A glutamate in a loop near the N terminus of the target, ribosomal-protein-serine N-acetyltransferase from Flavobacteriaceae, sits at the heart of an acidic binding site. The binder that reaches around it is a 115-residue nanobody (VHH). All structures and binding outcomes described here are computed, and none has been measured.

Target sequence: MYNFTIRLLTVEDTEVFFELIQNNKSRLEDFFAGTIKYTQTKESTLNYCKTIESKIKQRAYYPYLIFNNEELIGFIDFKNIDWSIPKAELGAFIDINFEGKGIITKSFTTLLESVVKTHGFKKLFCRISQRNVKSIALAERCGFCLEGTITKDYRTTNGELIDLNYYGKQL

Starting binder sequence: QLQLVESGGGLVQAGGSMRLSCAASRNPDFTYVGWHRQAPGKQRELVAKIILDWIDYADSVKGRFTISRDNTKNTVYLQMNSLKVEDTAVYYCAALIKGRGSKYWGQGTQVTVSS

Numbering runs sequentially along each chain, not by an antibody scheme. The central glutamate is target E12, and it meets all three binding loops of the nanobody: Y32 in CDR1, I51 in CDR2, and L96 and K103 in CDR3. Each round makes one mutation in the working design, which is the best binder so far and initially the starting sequence.

## Round 1: G99N

Binder G99, in CDR3, only grazes target V16 and E70. With G99N included, the binder is predicted to track the working design closely. The asparagine adds a faint contact with target E71, and binder S102 gains a backbone hydrogen bond to target E70. The new side chain apparently engages too little to matter, and glycine stays.

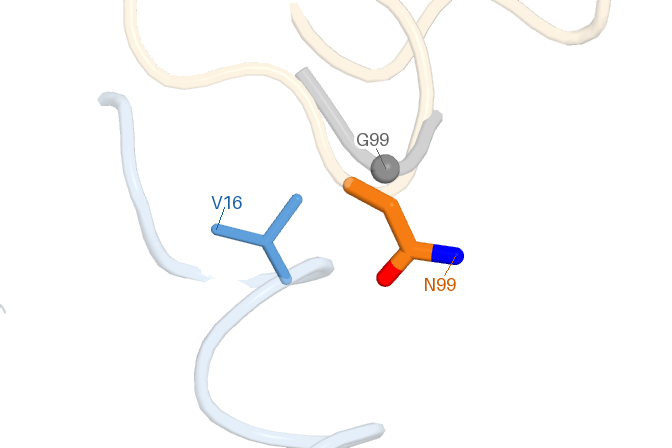
G99N beside target V16, with the old residue in gray, the new side chain in orange and the target in blue. In every panel, a dashed line is a polar contact in that particular model; some don't hold up in repeat predictions, and the text doesn't count them.

## Round 2: R100E

Binder R100, in CDR3, forms a salt bridge with E70 in a target loop, and R100E reverses its charge. The predicted consequence is greatly weakened binding. No reliable structure emerges for the complex, but a carboxylate placed near E70 would plausibly turn attraction into repulsion. The mutation is dropped.

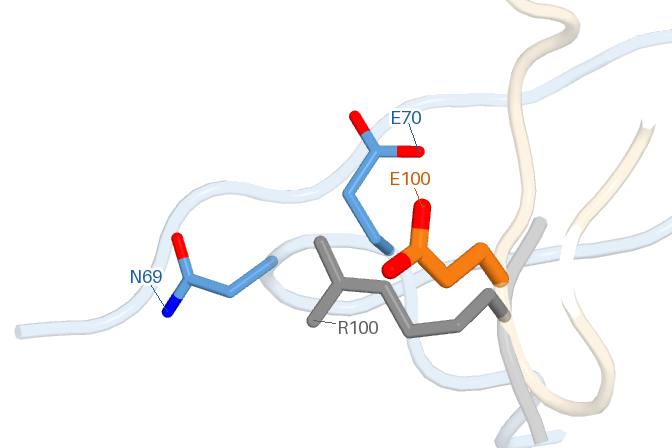
R100E with target N69 and E70.

## Round 3: K103P

Binder K103, further along CDR3, makes a salt bridge with target E12. Adding K103P to the binder is expected to make binding weaker, so lysine is retained. The variant's contacts are uncertain. Proline cannot pair with a carboxylate, which is the simplest explanation, and its ring may also constrain the loop.

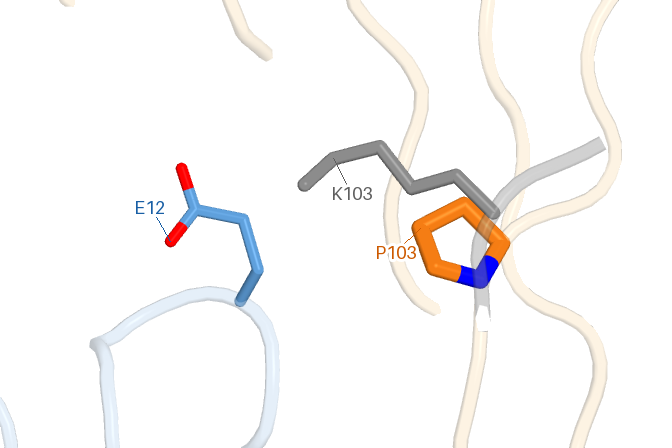
K103P with target E12.

## Round 4: R100I

This mutation replaces the binder arginine that pairs with target E70 by a branched hydrocarbon. With R100I, the computed affinity for the target falls, and the binder cannot be placed with confidence. The penalty is smaller than for glutamate, as would be expected if isoleucine removes an attraction without adding a repulsion. R100 stays.

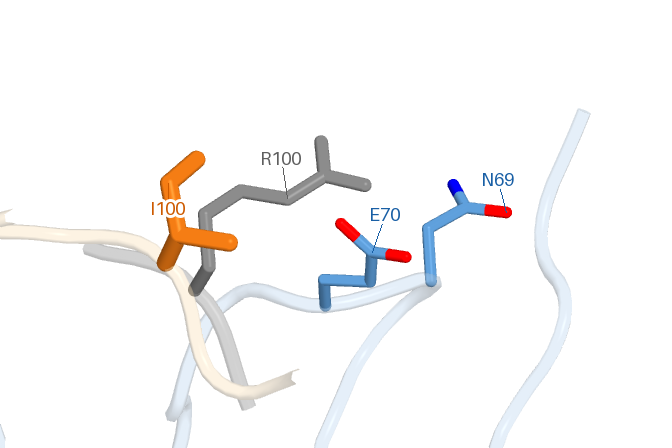
R100I beside target N69 and E70.

## Round 5: G101H

Binder G101, in CDR3, uses its backbone to hydrogen-bond with target R7 and with the backbone of target E70. With the working design as the baseline, G101H keeps predicted affinity about level. Histidine rests against target F67 and E70 and makes a backbone hydrogen bond to E70, but the bond to R7 is gone. Added packing may simply offset lost hydrogen bonding, and the mutation is not adopted.

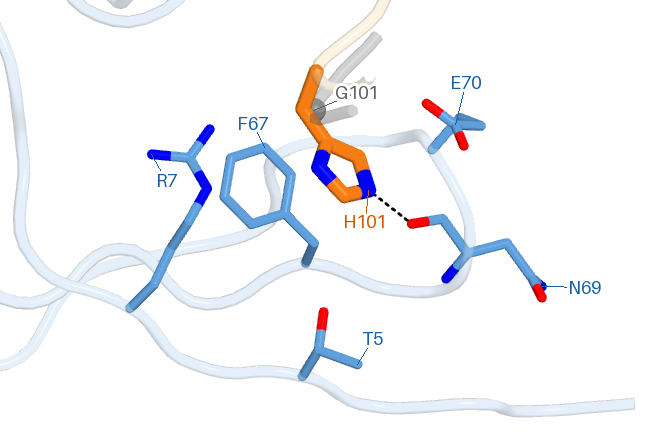
G101H among target T5, R7, F67, N69 and E70.

## Round 6: I51V

Binder I51, in CDR2, lies against target V11 and E12. For I51V, which removes one carbon, the modelled binding verdict is neutral. Valine keeps the contact with E12 and touches target L46 in place of V11. One hydrophobic contact seems to stand in for another, and the working design keeps isoleucine.

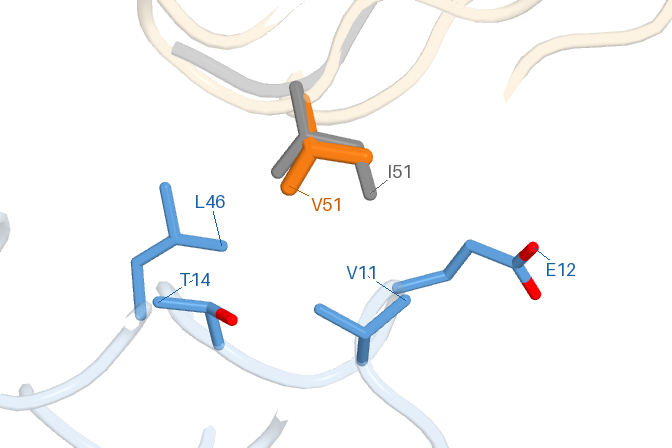
I51V with target V11, E12, T14 and L46.

## Round 7: K49V

Binder K49, in CDR2, makes only glancing contact with target V11. As long as K49V is included, the binder is predicted to underperform the working design. There is no dependable model of the bound variant, and so slight an original contact does not explain the loss. Lysine, which is kept, may contribute through its charge or by supporting nearby binder residues.

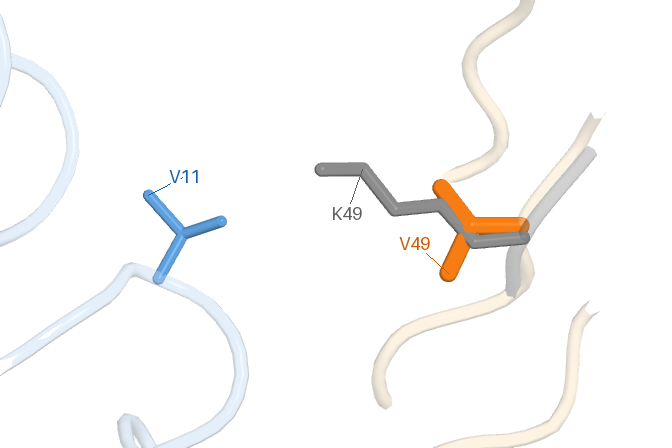
K49V next to target V11.

## Round 8: L52E

Binder L52, also in CDR2, nestles against K42 and L46 on a target helix. The computed consequence of L52E is weakened binding, with the bound arrangement left unresolved. Although glutamate could in principle pair with K42, it probably gives up hydrophobic packing while bringing negative charge to an already acidic site. Leucine remains.

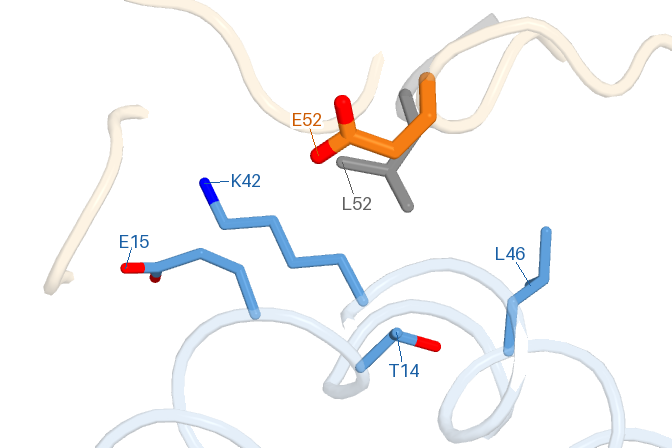
L52E with target T14, E15, K42 and L46.

## Round 9: R100H

Here histidine replaces binder R100, the salt-bridge partner of target E70. Adding R100H is expected to make binding weaker, and the mutation is set aside. No trustworthy structure is available, but histidine is shorter than arginine and mostly uncharged at neutral pH. Together with glutamate and isoleucine, it suggests a preference for a long, positive side chain.

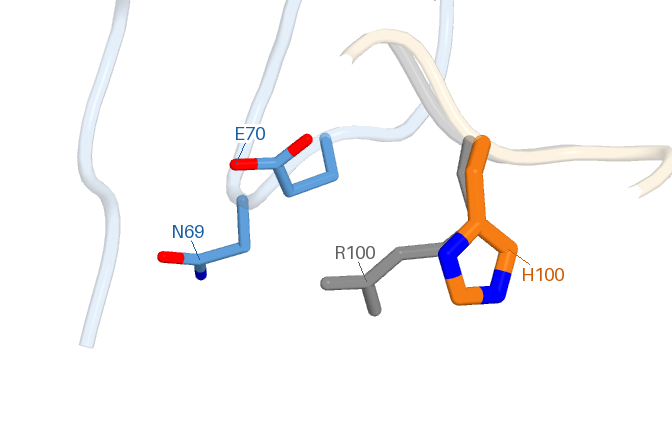
R100H near target N69 and E70.

## Round 10: T31S

Binder T31, in CDR1, leans on E15 in a target helix, and T31S removes its methyl group while keeping the hydroxyl. With this mutation, the predicted affinity for the target rises, and T31S enters the working design.

Serine still touches target E15, which binder L52 now reaches as well, and binder S102 gains a backbone hydrogen bond to target E70. The smaller residue may let the loops settle differently. Binder R100 loses its salt bridge with E70, so the value of that arginine probably extends beyond one ion pair.

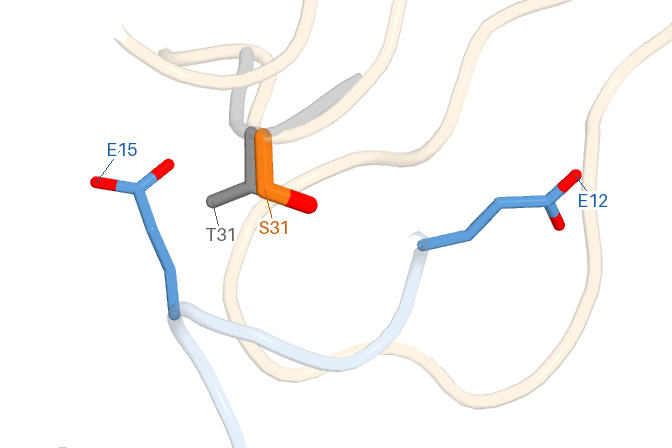
T31S with target E12 and E15.

## Round 11: K103S

Binder K103 still pairs with target E12 now that S31 is in place. Taking this working design as the baseline, K103S lowers the modelled affinity and is discarded. The variant's position on the target is uncertain. Serine lacks the rigid ring of proline yet also carries a penalty, which points to the missing lysine as the shared cause.

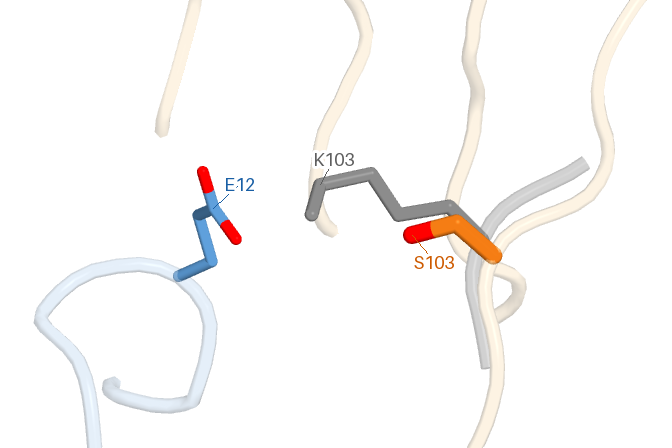
K103S beside target E12.

## Round 12: L52H

Binder L52 now sits against target E15, K42 and L46. For L52H, the predicted binding verdict is strongly unfavorable, and leucine is kept. No contacts can be assigned reliably. A flat, polar imidazole may fit poorly where leucine packs, and the results for glutamate and histidine both suggest that this spot suits an aliphatic side chain.

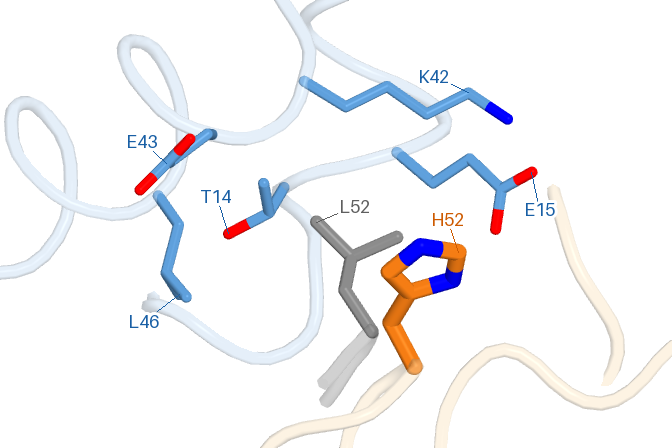
L52H among target T14, E15, K42, E43 and L46.

## Round 13: K103N

This mutation puts a neutral amide in place of the binder lysine that bridges to target E12. As long as it carries K103N, the binder is expected to bind less well than the working design. Asparagine makes no persistent contact with the target. Polarity alone appears unable to replace the reach and charge of lysine, so K103 stays.

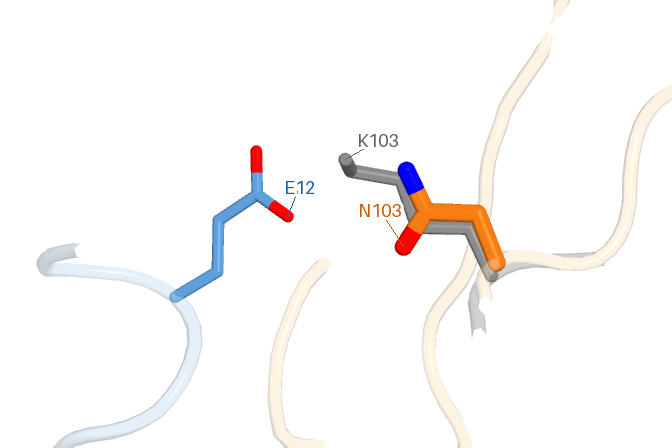
K103N near target E12.

## Round 14: L96K

In the working design, binder L96 of CDR3 just brushes target E12 and D13. The modelled consequence of L96K is essentially preserved binding, and the mutation is not carried forward.

Lysine lies against E12 and forms a salt bridge with D13, but it also approaches the positive charge of target R7. Binder Y32 gains a hydrogen bond to target E12, while binder I51 loses its packing there and binder S102 loses its backbone hydrogen bond to target E70. The gains and losses seem to cancel.

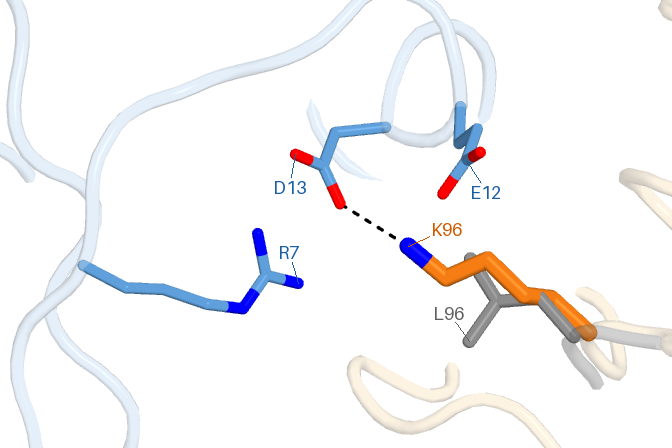
L96K with target R7, E12 and D13.

## Round 15: S31R

Binder S31 contacts target E15, and S31R puts a long, positive side chain beside that acidic helix. Adding it is predicted to make binding weaker, so serine remains.

Arginine keeps the E15 contact and forms a salt bridge with target E19. Binder R100 regains its bridge to target E70, and binder K98 no longer sits near the like charge of target K42. These changes look helpful and do not explain the result. Accommodating a large, flexible residue here may have a cost of its own.

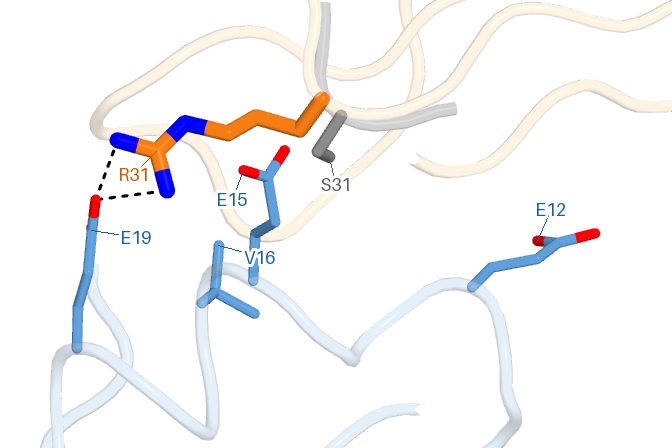
S31R with target E12, E15, V16 and E19.

## Round 16: G101A

Binder G101 hydrogen-bonds through its backbone to target R7 and E70. With G101A, which adds a single methyl group, the computed affinity rises, and the mutation joins T31S in the working design.

Alanine preserves those hydrogen bonds and fits against target F67 and E70. Elsewhere, binder S31 gains a hydrogen bond to the backbone of target E12, and binder K98 settles against target V16 and E19, clear of target K42. Histidine also reaches F67 but gives up the bond to R7, so alanine's advantage is probably that it adds packing without disturbing the backbone.

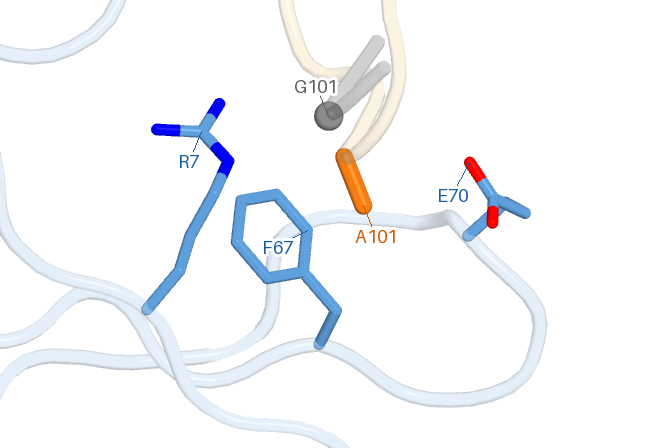
G101A with target R7, F67 and E70.

## Round 17: G99R

Binder G99 now shares a backbone-to-backbone hydrogen bond with L72 in a target strand. Relative to the working design, G99R raises predicted affinity and is kept.

Arginine retains that bond, makes another to the L72 backbone, lies along target V16 and L72, and forms a salt bridge with target D95. Its length and charge likely provide what asparagine cannot, although the two are tested in different working designs.

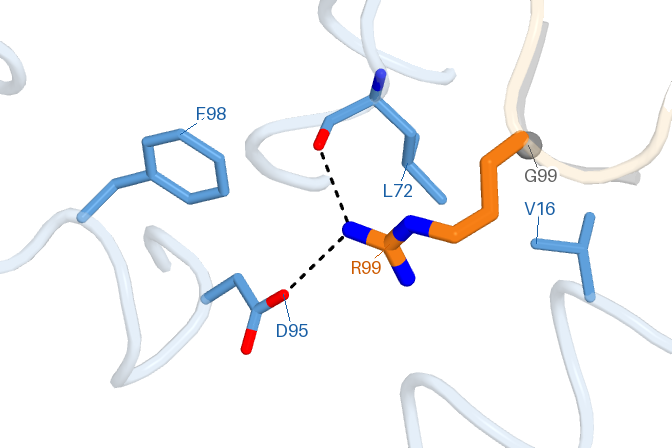
G99R among target V16, L72, D95 and F98.

## What the target wants from a binder

The best design of the series combines T31S, G99R and A101 from the G101A mutation. It is predicted to bind far better than the starting design, and its interface is modelled with moderate confidence.

Final binder sequence: QLQLVESGGGLVQAGGSMRLSCAASRNPDFSYVGWHRQAPGKQRELVAKIILDWIDYADSVKGRFTISRDNTKNTVYLQMNSLKVEDTAVYYCAALIKRRASKYWGQGTQVTVSS

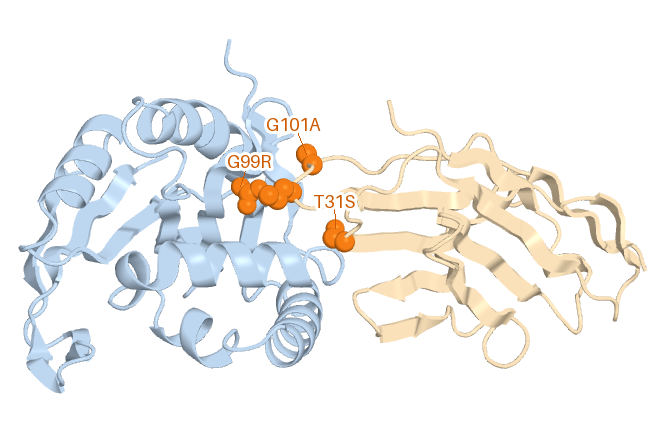
The final complex, with the target in pale blue, the binder in pale orange and the side chains that differ from the start as orange spheres.

The predictions favor long, positive side chains in CDR3. Binder K103 pairs with target E12, binder R99 with target D95, and binder K98 with target E15 and E19. Arginine is also preferred at binder position 100, even though it finishes against target E70 without a salt bridge. Next to it, a small alanine at 101 touches target F67 while leaving the backbone free to bond with target R7 and E70, and binder S102 adds further hydrogen bonds to E70.

In CDR2, the predictions favor hydrophobic packing: leucine at 52 against target T14, E15 and K42, and isoleucine or valine at 51. Lysine is preferred to valine at 49, for unclear reasons. In CDR1, a small serine at 31 does best. Binder W54 covers target V11, L46 and K50, and binder Y32 rests on target E12, but like K98 and S102 they are never varied.

The changes to avoid in the binder are an acid at 100 and histidine at 52 above all, followed by glutamate at 52, neutral replacements at 100 or 103, and arginine at 31. An acidic site does not reward every added positive charge: new salt bridges appear from binder positions 31, 96 and 99, yet predicted binding improves only with the one at 99.